Researcher: The target is an addiction module antitoxin: MYTLLAKPAVEKDLYSINPKDLPALNEKIKSLMTQPRQSHTEKLRGTDGYRLRVGKYRILYEIDDKSKTVTVCKVLHRKEAYR

The starting nanobody, numbered sequentially along its chain, is: QVQLVESGGGLVQAGDSLRLSCAASGRTSSLVNMGWFRQALGKEREFVAVINLIFGDTYYTDSVKGRFTISRDNAKNTVYLQMNSLKPEDTAVYYCARRSERRLSLATNPSDYAYWGQGTQVTVSS

Computed backbone of the complex, before any changes:
Amino acid sequence: MYTLLAKPAVEKDLYSINPKDLPALNEKIKSLMTQPRQSHTEKLRGTDGYRLRVGKYRILYEIDDKSKTVTVCKVLHRKEAYR
Amino acid sequence: QVQLVESGGGLVQAGDSLRLSCAASGRTSSLVNMGWFRQALGKEREFVAVINLIFGDTYYTDSVKGRFTISRDNAKNTVYLQMNSLKPEDTAVYYCARRSERRLSLATNPSDYAYWGQGTQVTVSS
């Protein structure tokens, strides 16, 4: 299992989200503990980052297989993800 | 730094309830776990309950499931442990603990926690 960490920006990202959407995000973020690379995961070229789609949201994260950690970097609304 | 202060301990009879509080002060963040641990006389500190402050996910050691409830009030920087149907084997010093790293996954090992309160005694007589 991987350990789930989060960068500081994620606190603000999660507080801005409609509370009704938090359970689905939580479930998907927790699934990264056992499946850090899923069928809907996109590796971002030129970085160590990954992107996972969850409904209207995108979870940006990094994987460190050596330490077995996944670090959530940002949680973006679909609109904001293209900026 | 973060300071943690537990309160609410005491002497009660088996079957009674107690509510422990853990007030956090200093630099605080909701991206951490907070938990309760306990140490009975002559034993090692053991995990009781943990909560993720943002998502509210909880996890309990088997011996307290259904009897204890961990909760949080982020506006007050406080975590609670509601202990119902207390048994003599629940007698221990109860410690509140908080991680320094921003961790979304729940942690049950004492070594995963950076900040600890001074402890509050809970004694359950038969």
């Amino acid at each position: 299992m991987y350990t789930l960490l989060a960068k500081p920006a994620v606190e603000k990202d999660l507080y801005s989200i409609n509370p009704k959407d938090l359970p689905a995000l939580n479930e998907k973020i927790k699934s990264l503990m056992t499946q850090p690379r899923q069928s809907h995961t996109e590796k971002l070229r030129g970085t160590d980052g990954y992107r996972l789609r969850v409904g209207k949201y995108r979870i940006l994260y990094e994987i460190d297989d050596k330490s077995k950690t996944v670090t959530v970097c940002k949680v973006l609304h679909r609109k904001e993800a293209y900026r | 730094q973060v300071q943690l202060v537990e309160s609410g301990g005491g002497l009660v009879q088996a079957g009674d309830s107690l509510r422990l509080s853990c007030a956090a002060s200093g630099r605080t963040s909701s991206l951490v776990n907070m938990g309760w641990f306990r140490q009975a006389l002559g034993k090692e500190r053991e995990f009781v309950a943990v909560i993720n402050l943002i998502f509210g996910d909880t996890y309990y050691t088997d011996s307290v499931k259904g009897r204890f409830t961990i909760s949080r009030d982020n506006a007050k920087n406080t975590v609670y442990l509601q202990m119902n149907s207390l048994k003599p084997e629940d007698t221990a010093v109860y410690y509140c603990a908080r991680r320094s790293e921003r961790r979304l996954s729940l942690a049950t090992n004492p070594s995963d926690y950076a900040y600890w309160g001074q402890g509050t005694q809970v004694t359950v007589s038969s």

Modeller: Every structure and outcome here is a computed prediction, with no binding measured.

Researcher: Round 1 makes p.Leu31Thr and p.Asp57Gly. In the binder's CDR1, Leu31 touches target Ala6, Val10 and Glu11; in CDR2, Asp57 hydrogen-bonds to target Asn26 and forms a salt bridge with Lys30. Could these changes cost some grip?

Modeller: Yes, the predicted grip loosens greatly, leaving no reliable placement. Lost hydrophobic packing or a more flexible CDR2 could be responsible.

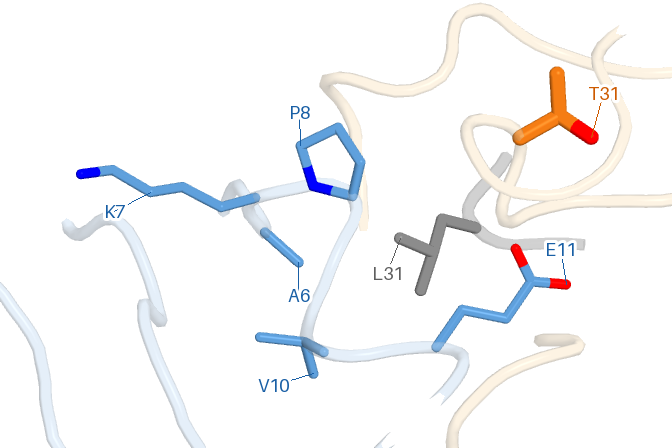
The p.Leu31Thr change near target Ala6, Val10 and Glu11, with the old side chain gray, the new one orange and the target blue. Here and below, any dashes link polar atoms that lie close in one sampled model; a bond that most other predictions lack is treated as absent in the text.

Researcher: Round 2 makes p.Leu104Arg and p.Ser105Gly in CDR3. Both original residues hydrogen-bond to the backbone of target Leu4, and they touch target Ala6 and Met33, respectively. Is affinity lost or gained?

Modeller: Much predicted affinity is lost, and the docking becomes uncertain. A charge replacing leucine, beside a flexible glycine, may upset pairing with the target strand.

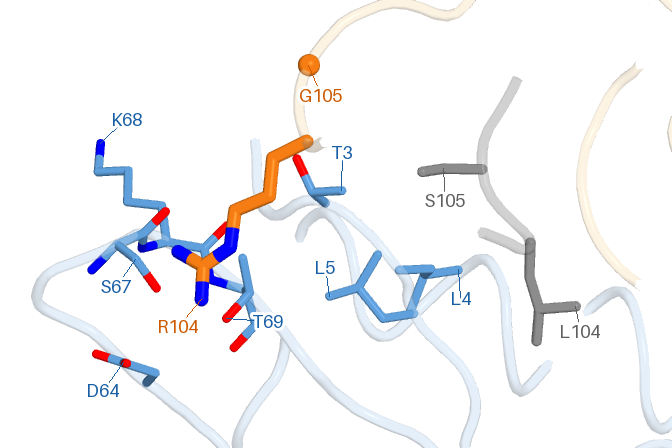
The p.Leu104Arg and p.Ser105Gly changes, overlaid on the parent pose near target Thr3, Leu4 and Leu5.

Researcher: Round 3 combines p.Ser29Asn, where serine hydrogen-bonds to target Glu11, with p.Ser105Val beside the target strand. Does this compromise recognition?

Modeller: Yes, predicted recognition suffers, and no clear arrangement emerges. Valine cannot offer a side-chain hydrogen bond, though asparagine may also fit poorly.

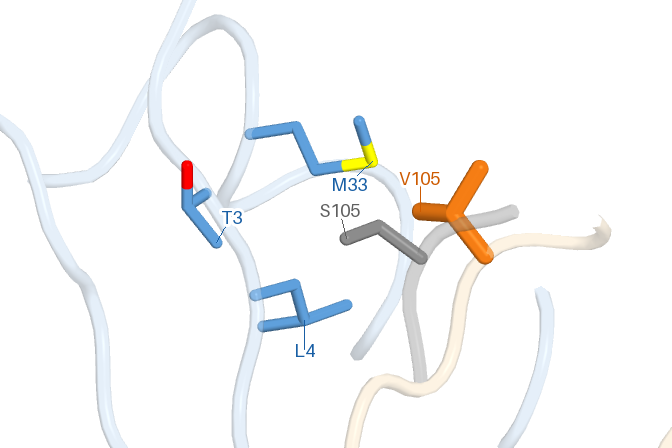
The p.Ser105Val change beside target Thr3, Leu4 and Met33.

Researcher: Round 4 pairs p.Arg103Leu, where arginine rests against target Thr3 and Leu5, with p.Ser105Asn. Which way does affinity shift?

Modeller: Neither way; predicted affinity is about the same, so the parent sequence stays. Binder Leu103 keeps only target Leu5, while binder Asn105 hydrogen-bonds to the backbone of target Tyr2 and Leu4 and touches Met33. Its amide seems able to replace serine's hydroxyl.

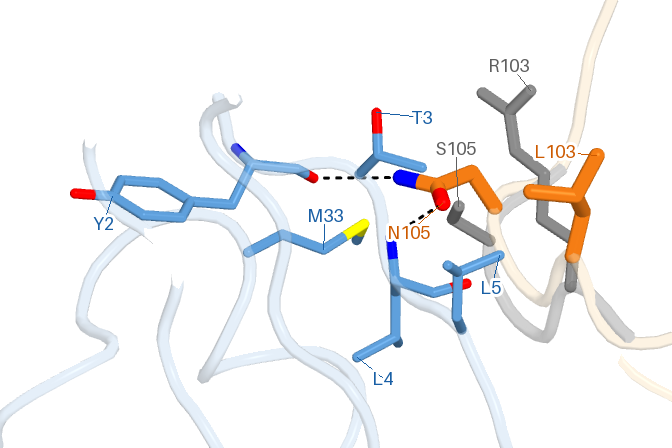
The p.Arg103Leu and p.Ser105Asn changes with target Tyr2, Leu4, Leu5 and Met33.

Researcher: Round 5 makes p.Phe55Val, where the CDR2 ring contacts target Leu14 and Asn26, and p.Asp57Ser at the salt bridge. Could the grip weaken?

Modeller: Yes, the modelled grip loosens sharply, with no dependable pose. Valine may be too short to reach across to the target helices, although its effect isn't isolated.

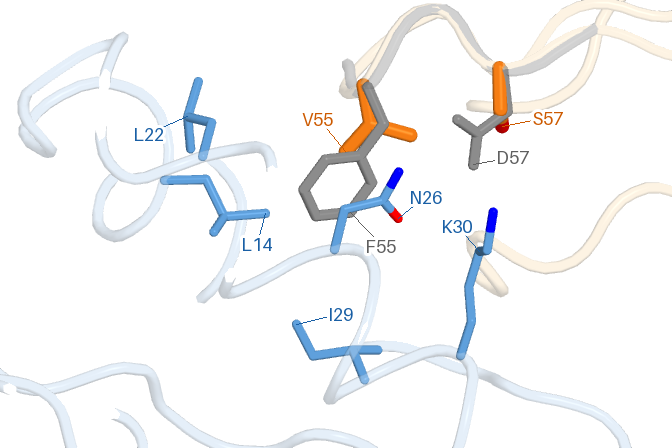
The p.Phe55Val and p.Asp57Ser changes, overlaid on the parent pose near target Leu14, Asn26 and Lys30.

Researcher: Round 6 combines p.Phe55Val with p.Leu104Thr, where leucine meets target Leu4 and Ala6. Does this variant lose or gain affinity?

Modeller: It loses predicted affinity heavily and cannot be placed reliably. Shrinking both hydrophobic side chains probably leaves too little surface buried.

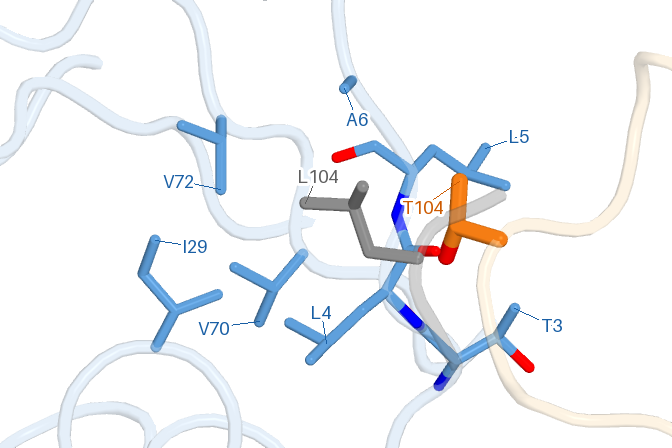
The p.Leu104Thr change, overlaid on the parent pose near target Leu4, Ala6 and Ile29.

Researcher: Round 7 makes p.Leu53Arg, p.Ile54Tyr and p.Arg102Leu. Binder Leu53 has no persistent contact, Ile54 touches target Glu11 and Leu14, and binder Arg102 pairs backbones with target Ala6 and touches Pro8. Is recognition compromised?

Modeller: Yes, predicted recognition worsens. Binder Arg53 finds no lasting partner, while Tyr54 touches target Leu14 and hydrogen-bonds to Asn26. Binder Leu102 keeps target Ala6 but loses Pro8. Packing also disappears between binder Ser30 and target Tyr15, and between binder Phe55 and target Leu14. These losses may outweigh the gains.

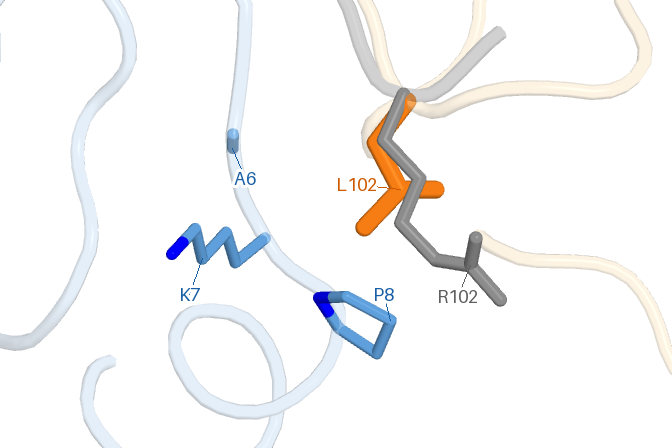
The p.Arg102Leu change beside target Ala6, Lys7 and Pro8.

Researcher: Round 8 makes p.Ser30Asp, where serine hydrogen-bonds to target Glu11 and Tyr15, and p.Leu104Asn at the strand pairing. Predict the direction of affinity.

Modeller: Steeply downward in the prediction, with no settled pose. Aspartate may repel target Glu11, and asparagine gives up leucine's hydrophobic surface.

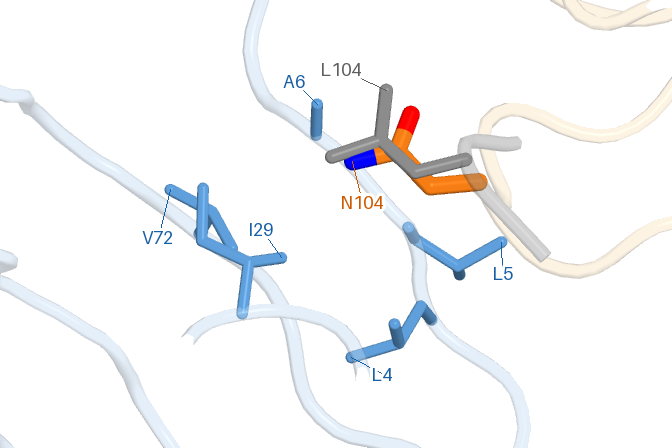
The p.Leu104Asn change, overlaid on the parent pose near target Leu4, Ala6 and Ile29.

Researcher: Round 9 makes p.Ile54Tyr, where isoleucine meets target Glu11 and Leu14, and p.Arg102Phe, where arginine meets target Ala6 and Pro8. Could this cost grip?

Modeller: No, the predicted grip tightens greatly, and this becomes the parent sequence. Binder Tyr54 again reaches target Leu14 and Asn26. Binder Phe102 keeps the backbone bond and lies against target Pro8 and Glu11, although CDR1 sheds some contacts. Aromatic rings often sit well against proline, which may help, but this variant also differs from round 7 in retaining binder Leu53.

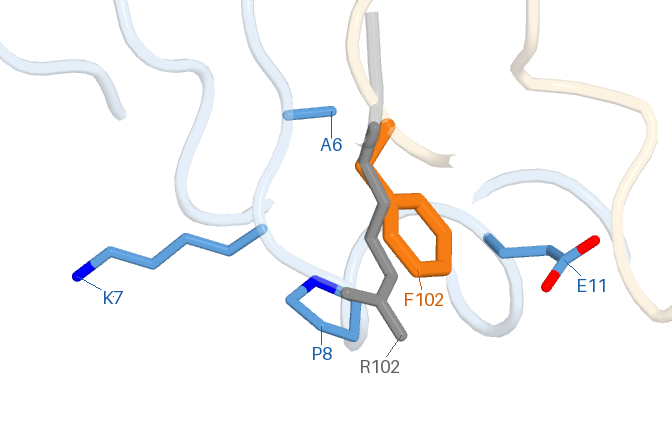
The p.Arg102Phe change with target Ala6, Pro8 and Glu11.

Researcher: Round 10 makes p.Ser29Phe, p.Phe55Asn and p.Asp57Trp. The serine bonds to target Glu11, the phenylalanine now touches target Leu4, Asn26 and Lys30, and the aspartate pairs with that lysine. Is affinity lost or gained?

Modeller: A large loss is predicted, with the binding mode unresolved. Removing hydrophobic bulk at binder position 55 while adding large rings elsewhere may spoil the fit.

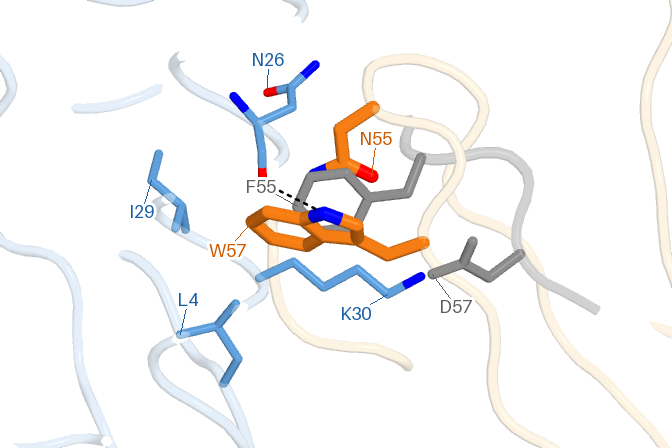
The p.Phe55Asn and p.Asp57Trp changes near target Leu4, Asn26 and Lys30.

Researcher: Round 11 makes p.Phe102Met, replacing the ring against target Pro8 and Glu11, and p.Ser105Asn, where serine now meets target Thr3 and Leu4. Does recognition suffer?

Modeller: Yes, modelled recognition declines. Binder Met102 touches target Ala6 and Pro8 but misses Glu11, while binder Asn105 bonds to the target backbone again. Since asparagine seemed tolerated earlier, losing the ring is the likelier cause.

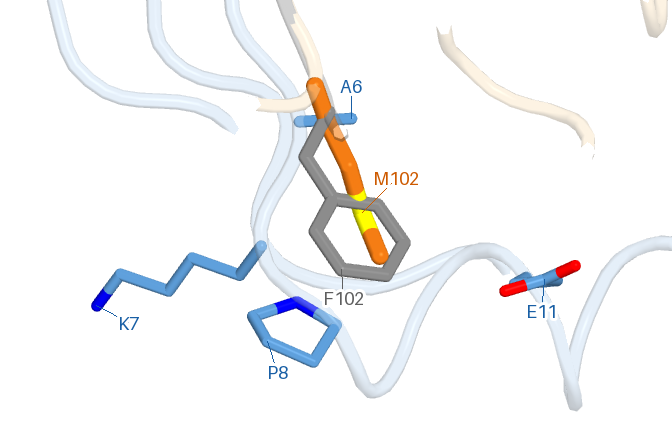
The p.Phe102Met change beside target Ala6, Pro8 and Glu11.

Researcher: Round 12 makes p.Arg99Thr and p.Glu101Asp, at CDR3 positions without lasting target contacts. Which way does affinity move?

Modeller: Upward; predicted affinity rises, and both changes join the parent sequence. Neither new residue consistently touches the target, though binder Ser30 regains a backbone hydrogen bond to target Glu11. The contacts don't readily explain the gain; loop shape might.

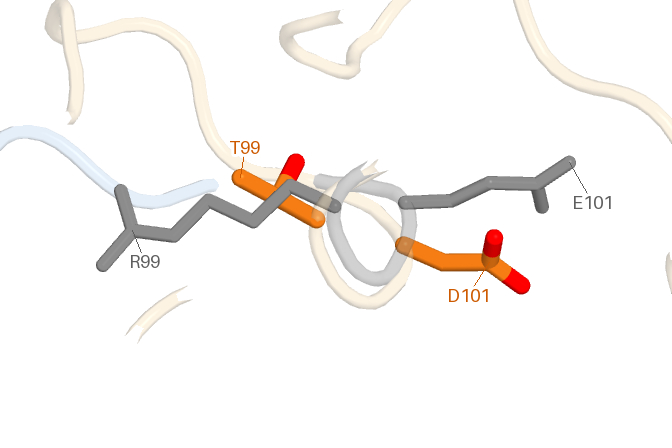
The p.Arg99Thr and p.Glu101Asp changes, with no target residue close enough to draw.

Researcher: Round 13 makes p.Asp57Tyr at the salt bridge and p.Phe102Ile, where the ring touches target Ala6, Pro8 and Glu11. Could the binder lose grip?

Modeller: Yes, the predicted grip loosens greatly. Binder Tyr57 touches target Lys30 without pairing charges, and binder Ile102 keeps target Ala6 and Pro8 but loses Glu11. Excess bulk at the first position or branching near the backbone at the second may be unfavorable.

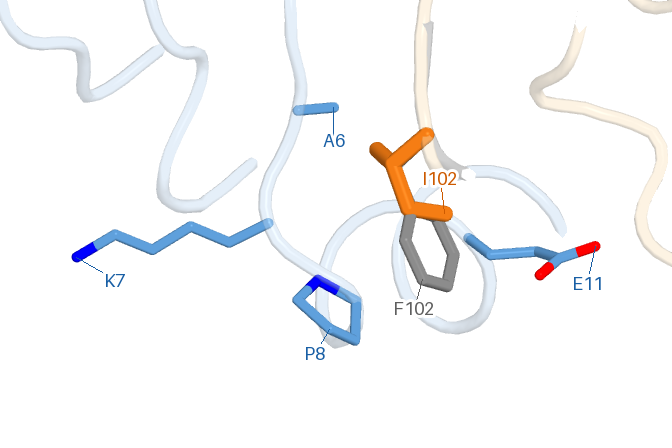
The p.Phe102Ile change beside target Ala6, Pro8 and Glu11.

Researcher: Round 14 makes p.Ser29Tyr, p.Ser30Thr and p.Phe55Leu. Both serines bond to target Glu11, the second also to Tyr15, and the phenylalanine touches target Asn26 and Lys30. Does the variant lose or gain affinity?

Modeller: It gains predicted affinity and becomes the parent sequence. Binder Tyr29 lies against target Glu11, binder Thr30 adds a hydrogen bond to that glutamate, and binder Leu55 preserves the ring's contacts. Binder Leu31 also gains a backbone bond to target Glu11 and contact with Leu14. A better-seated CDR1 plausibly explains the improvement.

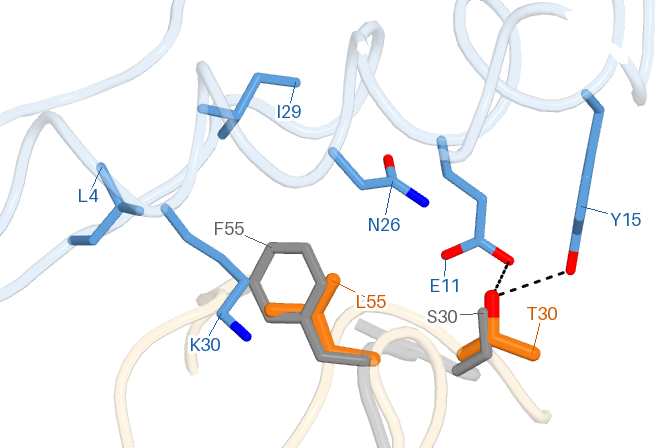
The p.Ser30Thr and p.Phe55Leu changes with target Glu11, Tyr15, Asn26 and Lys30.

Researcher: Round 15 makes p.Tyr54Arg, where tyrosine meets target Leu14 and Asn26, and p.Asp57Arg, where aspartate pairs with target Lys30. Is recognition compromised?

Modeller: Yes, severely in the prediction, which gives no trustworthy placement. The arginines may repel target Lys30, and the tyrosine's packing is probably missed.

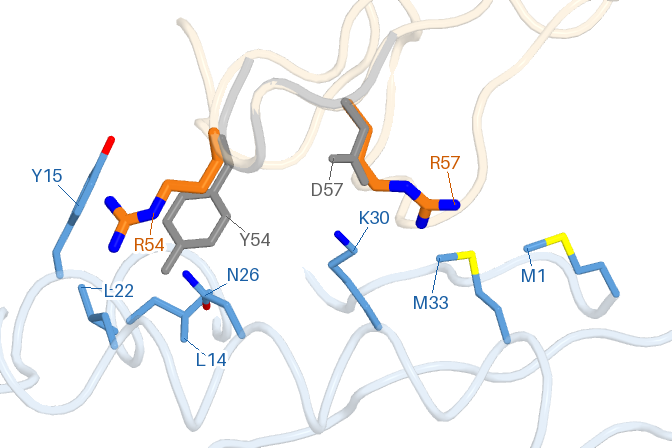
The p.Tyr54Arg and p.Asp57Arg changes, overlaid on the parent pose near target Leu14, Asn26 and Lys30.

Researcher: Round 16 makes p.Asp57Ser at the salt bridge and p.Ser105Glu, where serine touches target Thr3 and bonds to Leu4. Predict the shift in affinity.

Modeller: Downward; a large drop is expected. Binder Ser57 has no stable partner, and Glu105 retains only target Thr3. Binder Phe102 also stops packing against target Ala6. The longer, charged glutamate probably disrupts the strand pairing.

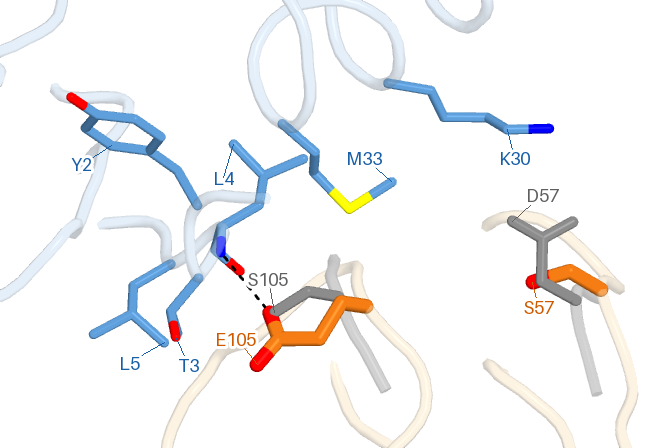
The p.Asp57Ser and p.Ser105Glu changes with target Thr3, Leu4 and Lys30.

Researcher: Round 17 makes p.Leu31Gly, p.Asp57Phe and p.Phe102Tyr. On the target, the leucine touches Val10, Glu11 and Leu14, the aspartate Lys30, and the phenylalanine Ala6 and Pro8. Could this cost grip?

Modeller: Yes, the computed grip loosens drastically, leaving the pose uncertain. Glycine likely leaves a gap against the target helix, though the other changes may contribute.

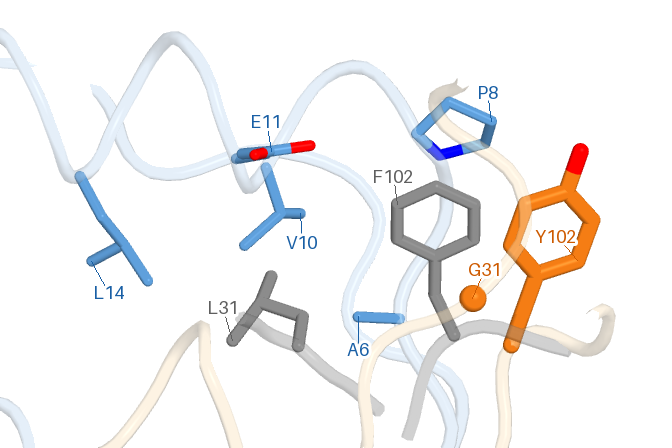
The p.Leu31Gly and p.Phe102Tyr changes near target Pro8, Val10, Glu11 and Leu14.

Researcher: Round 18 makes p.Leu31Asn against that same helix, plus p.Arg103Asp and p.Ser105Leu, where arginine touches target Leu5 and serine bonds to target Leu4. Is affinity lost or gained?

Modeller: Predicted affinity falls a long way, with no convincing complex. Helix packing and strand hydrogen bonding may be failing together.

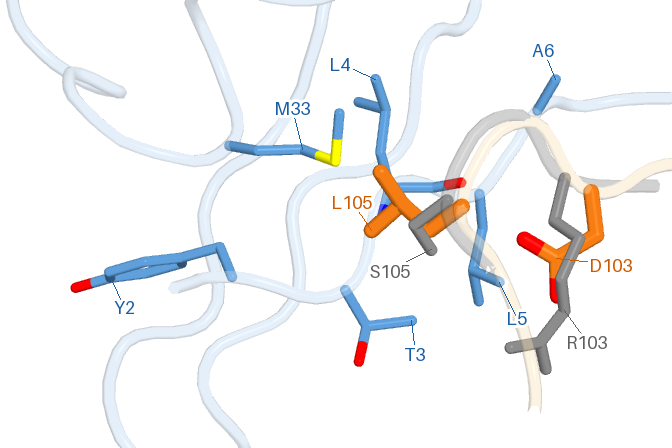
The p.Arg103Asp and p.Ser105Leu changes, overlaid on the parent pose near target Thr3, Leu4 and Leu5.

Researcher: Round 19 makes p.Asp57Ser, where aspartate pairs with target Lys30, and p.Phe102Leu, where the ring meets target Ala6 and Pro8. Does this compromise recognition?

Modeller: No, predicted recognition is about the same, and the parent sequence stays. Binder Ser57 loses the salt bridge, while Leu102 preserves the ring's contacts. Neither bridge nor ring appears essential in this background, which points to binder Glu105 as the main problem in round 16.

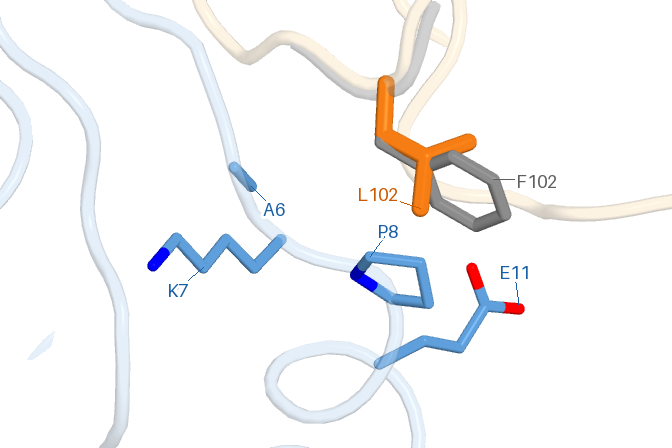
The p.Phe102Leu change beside target Ala6, Pro8 and Glu11.

Researcher: Which design is best overall?

Modeller: The round 14 design, predicted to bind far better than the start. It carries p.Ser29Tyr, p.Ser30Thr, p.Ile54Tyr, p.Phe55Leu, p.Arg99Thr, p.Glu101Asp and p.Arg102Phe: QVQLVESGGGLVQAGDSLRLSCAASGRTYTLVNMGWFRQALGKEREFVAVINLYLGDTYYTDSVKGRFTISRDNAKNTVYLQMNSLKPEDTAVYYCARTSDFRLSLATNPSDYAYWGQGTQVTVSS

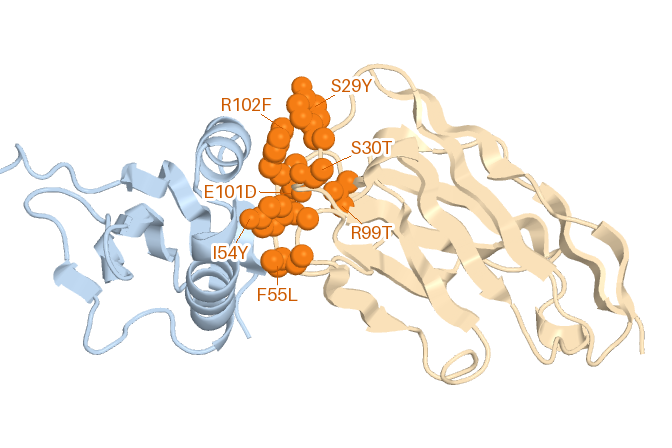
The final complex, with the target pale blue, the binder pale orange and side chains that differ from the start as orange spheres.

Researcher: What does this target want from a binder?

Modeller: The predictions favor a CDR3 that pairs backbones with target Leu4 and Ala6. On the binder, that suggests phenylalanine or perhaps leucine at 102, hydrophobic leucine at 104, and a small, neutral hydrogen-bonding residue at 105. Binder Thr99 and Asp101 help as a pair, apparently indirectly.

Against the helices, they favor binder Tyr29, Thr30 and Leu31 around target Glu11, binder Tyr54 spanning target Leu14 and Asn26, and leucine or phenylalanine at binder position 55. Binder Asp57 complements target Lys30, although serine can be tolerated.

They disfavor small or polar replacements at binder positions 31, 55 and 104, glutamate or hydrophobic residues at 105, and arginine or large rings at 57. Because the changes always come in groups, each single-position preference remains an inference.